# Shaping a nanobody against a Nif11 domain-containing protein

The target is a Nif11 domain-containing protein: MSIIFVPPLITLLLSRESEKGSPLTEEEVNSIRDDAIAIGLDSETALAMAESRGYRDIDPENCWAEWLAFKSDK

The starting nanobody, numbered sequentially along its chain: QVQLQESGGGLVQAGGSLRLSCAASGSDFYILGAGWYRQAPGKQRELVAHSALFESPTYADSVKGRFTISRDNAKNTVYLQMNSLKPEDTAVYYCNAGIFEIGTDPYDYWGQGTQVTVSS

Every structure and binding outcome here is a computational prediction, with no assay behind it.

## The CDR1 and CDR2 loops

If mutating the nanobody's tyrosine 30 to histidine were the only change, would predicted binding stay the same? Yes, roughly. In CDR1, Tyr30 rests against the target's Leu14 and Lys74. The smaller ring keeps only Leu14, apparently at little cost. The starting design remains the baseline.

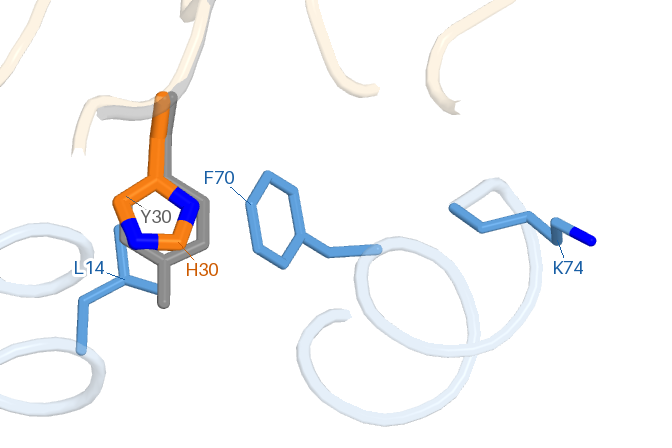
Tyrosine 30 to histidine near the target's Leu14, Phe70 and Lys74, with the old side chain gray, the new one orange and target residues blue. Only one of the repeated predictions is pictured each time, with dashes for its possible hydrogen bonds; only those that persist from model to model count as bonds in the text.

Can a candidate changing glutamate 55 to leucine in CDR2 out-bind the baseline? No, the prediction is a tie. Leucine keeps glutamate's contact with the target's Arg56 and adds its Tyr55. However, the nanobody's framework Asn73 loses a hydrogen bond to the backbone of target Asp73, perhaps offsetting the gain.

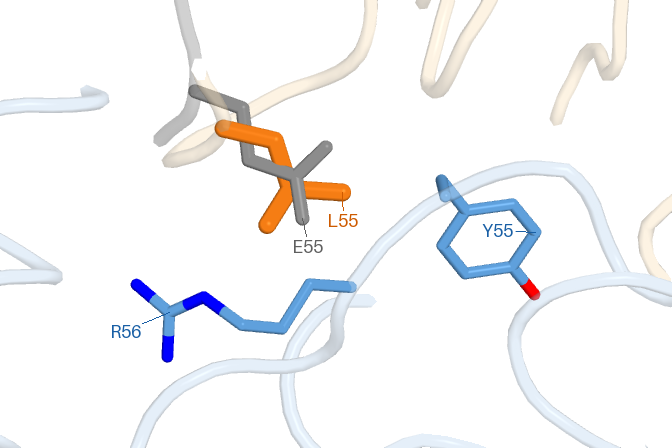
Glutamate 55 to leucine beside the target's Tyr55 and Arg56.

Is predicted binding gained or reduced by mutating leucine 53 to phenylalanine? Neither; it hardly moves. This CDR2 leucine leans on the target's Phe70, and the larger ring also reaches its Asp73 without evident benefit.

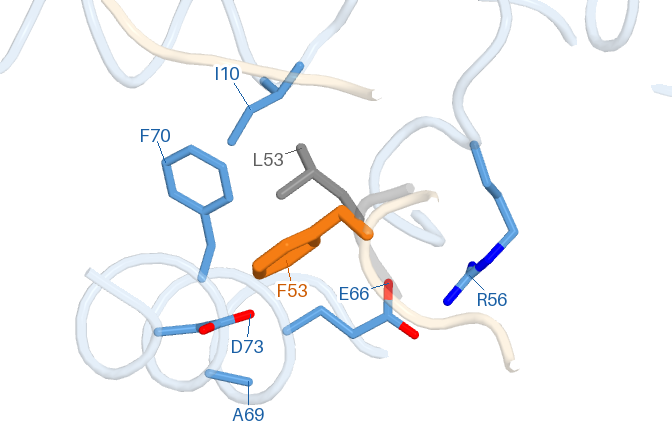
Leucine 53 to phenylalanine near the target's Ile10, Phe70 and Asp73.

## CDR3 and the surface around target Tyr55

Does mutating proline 106 to phenylalanine improve on the baseline? No, predicted binding declines. Pro106 in CDR3 touches the target's Thr11, while the candidate cannot be placed reliably on the target. Proline's rigidity may help shape the loop, but there are no dependable new contacts to judge by.

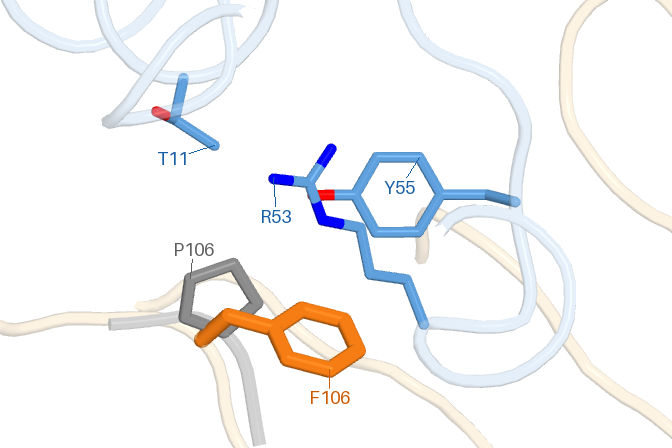
Proline 106 to phenylalanine near the target's Thr11, Arg53 and Tyr55.

With alanine 52 to glycine as the sole difference, would binding hold steady? No, it is predicted to increase. Ala52 in CDR2 sits against the target's Tyr55, whereas glycine only grazes Gly54 and Tyr55. The nanobody's neighboring Leu53 now reaches that tyrosine, suggesting that losing a methyl group lets the loop settle more snugly. This candidate becomes the baseline.

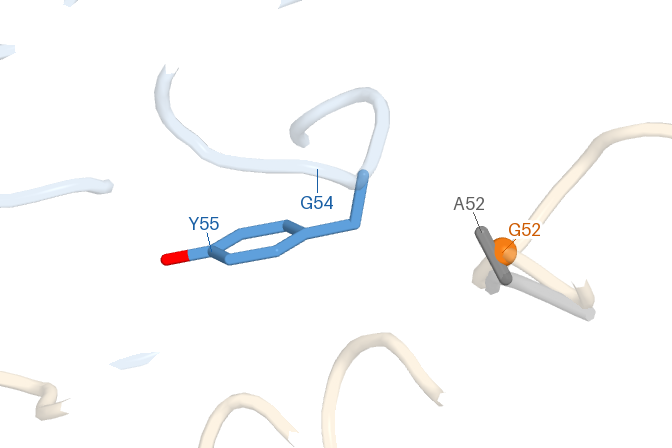
Alanine 52 to glycine beside the target's Gly54 and Tyr55.

Can leucine 32 to tryptophan, together with glycine 33 to tyrosine, beat that baseline? No, it falls far short in the prediction. In CDR1, Leu32 lies against the target's Tyr55, and Gly33 just brushes its Gly54 and Tyr55. The candidate has no trustworthy bound arrangement. Two added rings may crowd this patch, though neither can be blamed individually.

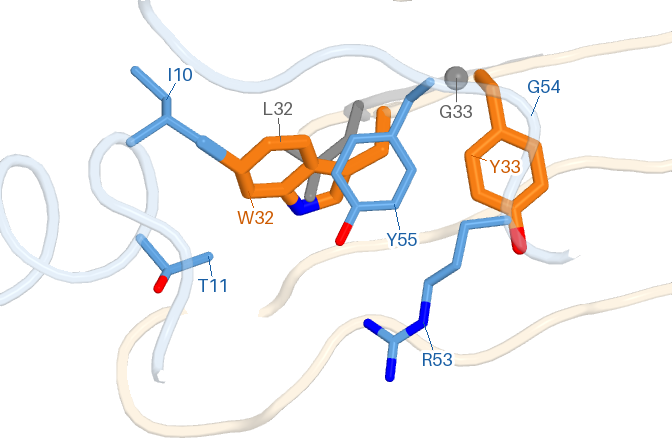
Leucine 32 to tryptophan and glycine 33 to tyrosine near the target's Ile10, Gly54 and Tyr55.

## CDR2 along the target's loop

Does binding rise or fall on mutating histidine 50 to tyrosine? It is predicted to fall. His50 in CDR2 both touches the target's Gly54 and hydrogen bonds to its backbone. Tyrosine keeps the touch but loses the bond, probably because its hydroxyl sits farther out than histidine's ring nitrogens.

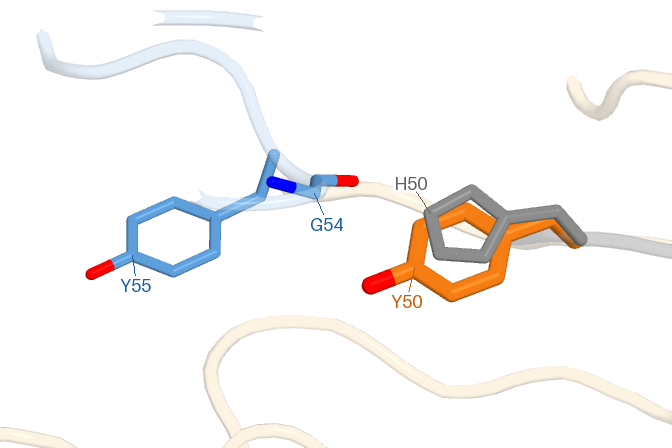
Histidine 50 to tyrosine beside the target's Gly54 and Tyr55.

Is binding improved by combining leucine 53 to asparagine with phenylalanine 54 to isoleucine? No, modelled binding weakens. Polar Asn53 keeps the target's Phe70 but lets go of its Tyr55. The nanobody's Phe54 spans target Arg56, Asp57, Ile58, Glu66 and Phe70, with a backbone hydrogen bond to Arg56; isoleucine loses that bond, Asp57 and Phe70. New contacts from the nanobody's Leu32 and Ile102 apparently cannot compensate, and either mutation could be responsible.

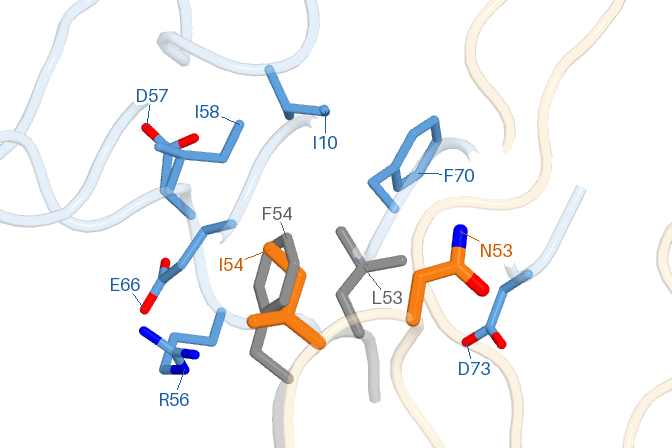
Leucine 53 to asparagine and phenylalanine 54 to isoleucine near the target's Arg56, Ile58, Glu66 and Phe70.

Would binding be unchanged with phenylalanine 54 to methionine plus proline 106 to isoleucine? No, the predicted drop is large. Flexible methionine only skims the target's Arg56, Glu66, Ala69 and Phe70, and the backbone hydrogen bond disappears. Ile106 meets target Thr11 and Tyr55 more fully than proline does in this baseline. Losing the broad ring is the likelier cause, although the pair does not isolate it.

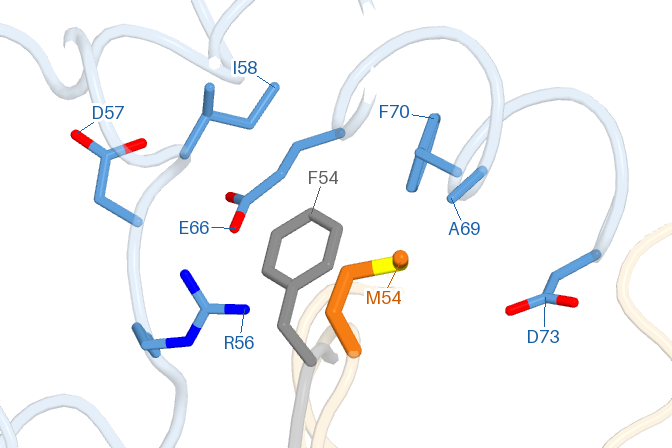
Phenylalanine 54 to methionine near the target's Arg56, Glu66, Ala69 and Phe70.

## CDR1 and the target's Gly54 and Tyr55

Can glycine 33 to methionine out-bind the baseline? Yes, it is predicted to. Where glycine hardly reaches the target's Gly54 and Tyr55, methionine lies against both, plausibly filling an empty space with a nonpolar chain. The nanobody's Glu55 also gains a salt bridge with target Arg56. Met33 joins Gly52 in the new baseline.

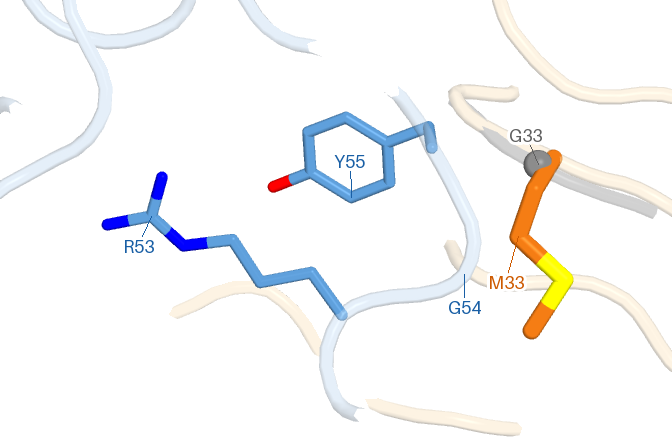
Glycine 33 to methionine near the target's Arg53, Gly54 and Tyr55.

Is binding gained or lost with tyrosine 30 to asparagine and leucine 32 to glutamine? Much is predicted to be lost. The original residues cover the target's Leu14 and Tyr55, respectively, and the candidate yields no reliable complex. Polar amides are probably poor partners for these greasy surfaces, but their separate effects are unknown.

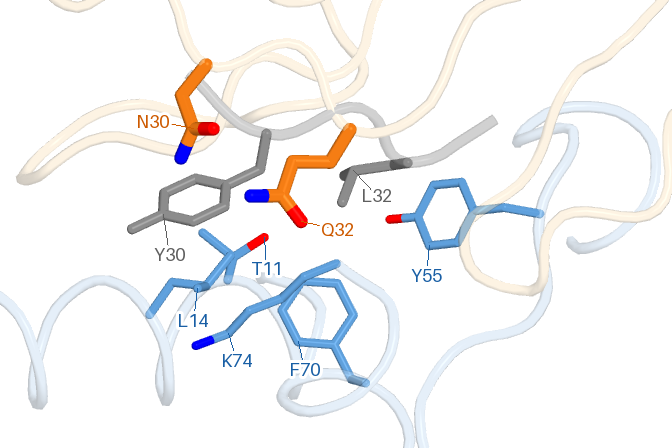
Tyrosine 30 to asparagine and leucine 32 to glutamine near the target's Leu14, Tyr55 and Phe70.

Does pairing methionine 33 to tryptophan with glutamate 55 to leucine improve binding? Yes, predicted binding improves. Tryptophan still covers the target's Gly54 and Tyr55, and its ring NH can supply the new hydrogen bond to the backbone of target Arg53. Leu55 gives up the salt bridge but touches both Tyr55 and Arg56 of the target. The nanobody's Leu53 gains a backbone-to-backbone hydrogen bond with that arginine, while its Phe54 loses target Asp57 and Phe70.

Leu55 alone tied earlier, which hints that tryptophan matters more, but that was on a different baseline. Both mutations are carried forward.

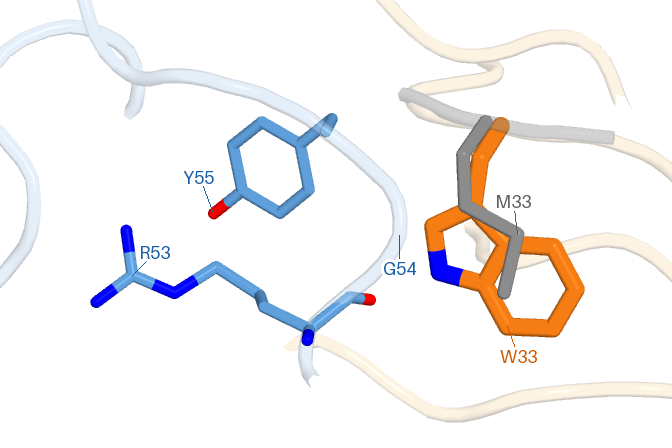
Methionine 33 to tryptophan near the target's Arg53, Gly54 and Tyr55.

Would binding stay level if histidine 50 to serine were the only mutation? No, it is expected to decrease. Serine seems too short to take over histidine's bond to the target's Gly54, and makes no lasting contact. The nanobody's Trp33 switches its hydrogen bond from target Arg53 to Gly54, apparently an incomplete substitute.

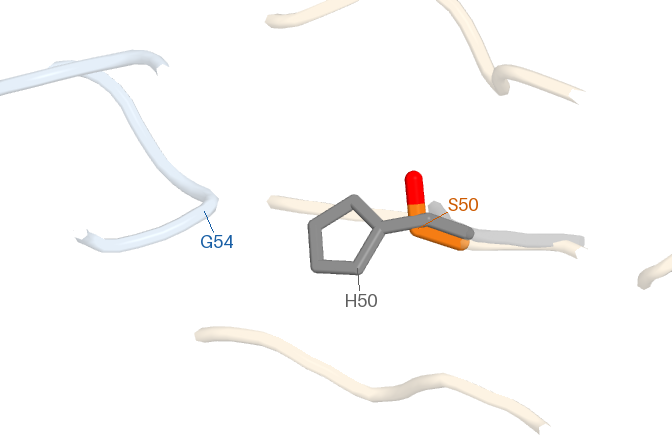
Histidine 50 to serine beside the target's Gly54.

## The target's helices and the base of CDR3

Can tyrosine 30 to histidine out-bind the present baseline? No, they are predicted to tie. Tyr30 now touches the target's Leu14 and Phe70. Histidine keeps Leu14 and trades Phe70 for contact and a hydrogen bond with Lys74, seemingly an even exchange. Tyrosine stays.

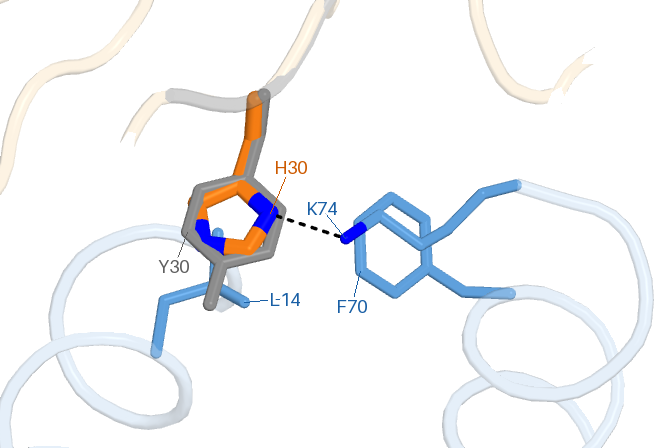
Tyrosine 30 to histidine near the target's Leu14, Phe70 and Lys74.

Is binding strengthened or weakened by glycine 98 to threonine? It weakens sharply in the prediction. Gly98 in CDR3 has no consistent target contact, and threonine merely brushes the target's Arg53 and Tyr55. Yet the nanobody's Trp33 and His50 both lose their hydrogen bonds to the target's backbone. The branched side chain may take up room that this arrangement needs.

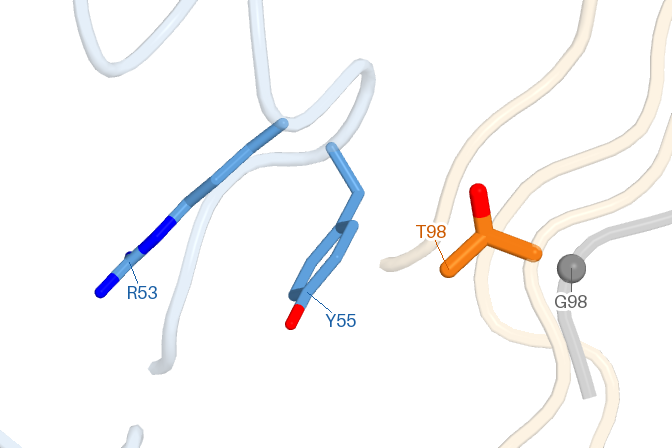
Glycine 98 to threonine near the target's Arg53 and Tyr55.

Compared with the baseline, does tyrosine 30 to leucine bind better? No, it is predicted to bind less well. Leucine touches the same target residues, Leu14 and Phe70, so the contacts do not explain the decline. Since histidine is tolerated, a flat ring with a polar group may suit this spot.

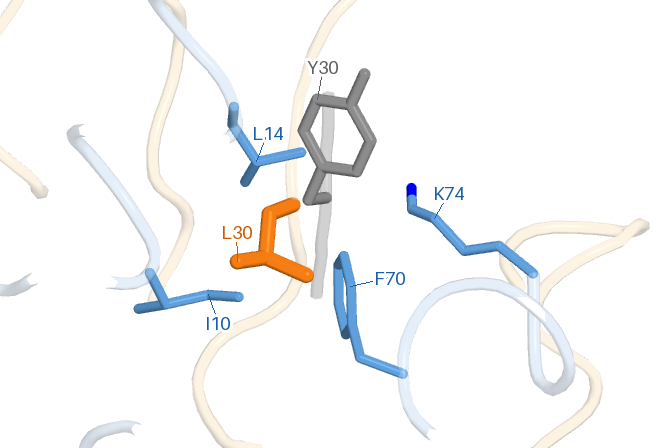
Tyrosine 30 to leucine near the target's Ile10, Leu14 and Phe70.

## CDR2 and the tip of CDR3

Would binding remain the same with leucine 53 to isoleucine and isoleucine 102 to proline? Yes, it is predicted to stay about level. The similarly nonpolar Ile53 preserves contacts with the target's Ile10, Tyr55 and Phe70, along with the backbone bond to Arg56. In CDR3, Pro102 keeps target Ser18 but loses Leu14, while the nanobody's Asp28 gains a hydrogen bond to that serine, possibly compensating. Neither mutation is kept.

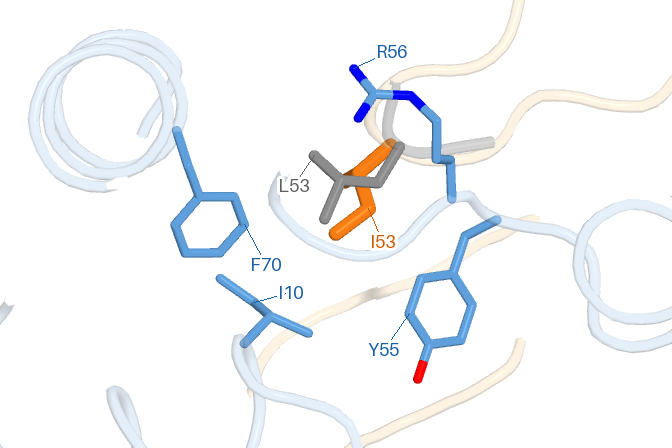
Leucine 53 to isoleucine near the target's Ile10, Tyr55, Arg56 and Phe70.

Can phenylalanine 54 to glycine outdo the baseline? No, its predicted binding is far weaker. The backbone hydrogen bond to the target's Arg56 survives, but the ring's packing against Arg56, Ile58 and Glu66 vanishes. This single mutation strongly suggests that the side chain itself matters.

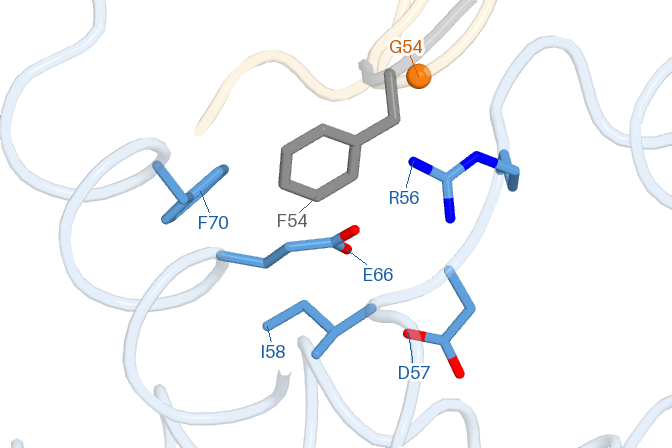
Phenylalanine 54 to glycine near the target's Arg56, Ile58 and Glu66.

Is binding gained or reduced with glycine 52 to proline? Greatly reduced, according to the prediction. Both residues only graze the target's Gly54 and Tyr55, but their neighbors change. The nanobody's Trp33 and Leu53 lose their hydrogen bonds to target Arg53 and Arg56, and its Leu55 leaves target Tyr55. With alanine also trailing glycine, this position appears to need minimal bulk or a flexible backbone.

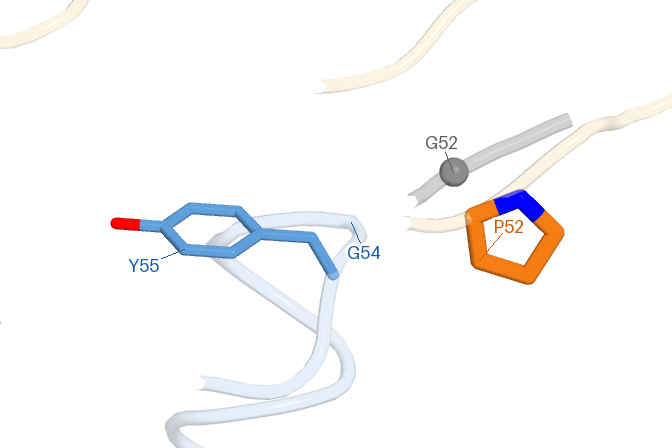
Glycine 52 to proline beside the target's Gly54 and Tyr55.

## The whole interface

The best design carries glycine 33 to tryptophan, alanine 52 to glycine and glutamate 55 to leucine. It is predicted to bind far better than the start, with a confidently modelled interface.

Its sequence is: QVQLQESGGGLVQAGGSLRLSCAASGSDFYILWAGWYRQAPGKQRELVAHSGLFLSPTYADSVKGRFTISRDNAKNTVYLQMNSLKPEDTAVYYCNAGIFEIGTDPYDYWGQGTQVTVSS

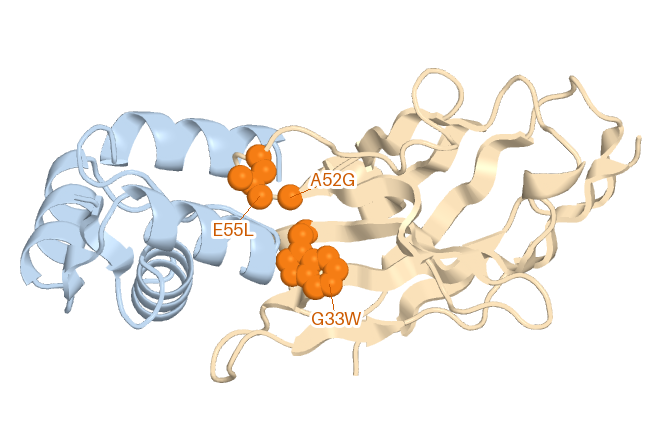
The final complex, with the target pale blue, the nanobody pale orange and side chains that differ from the start as orange spheres.

The predictions favor a binder that fits closely along the target's loop from Gly54 to Ile58, combining nonpolar cover with hydrogen bonds to the backbone there and at adjoining Arg53. On the nanobody, that means a large side chain at 33, with tryptophan in the best design, histidine at 50 and phenylalanine at 54. Nonpolar residues at 32 and 53 cover target Tyr55, and position 53 accepts leucine, isoleucine or phenylalanine. Leucine at 55 fits, though its own benefit is unproven.

Against the target's helices, the predictions favor tyrosine or histidine at nanobody position 30. Its Phe100 and Asn73 also make contacts there, but were never varied.

The changes to avoid are adding bulk at the nanobody's Gly52 or Gly98, removing its Phe54 ring, swapping His50 for tyrosine or serine, and putting phenylalanine at 106. Paired amides at 30 and 32, or paired large rings at 32 and 33, also fare badly. Extra contact appears to help most when it leaves the hydrogen bonds to the target's backbone intact.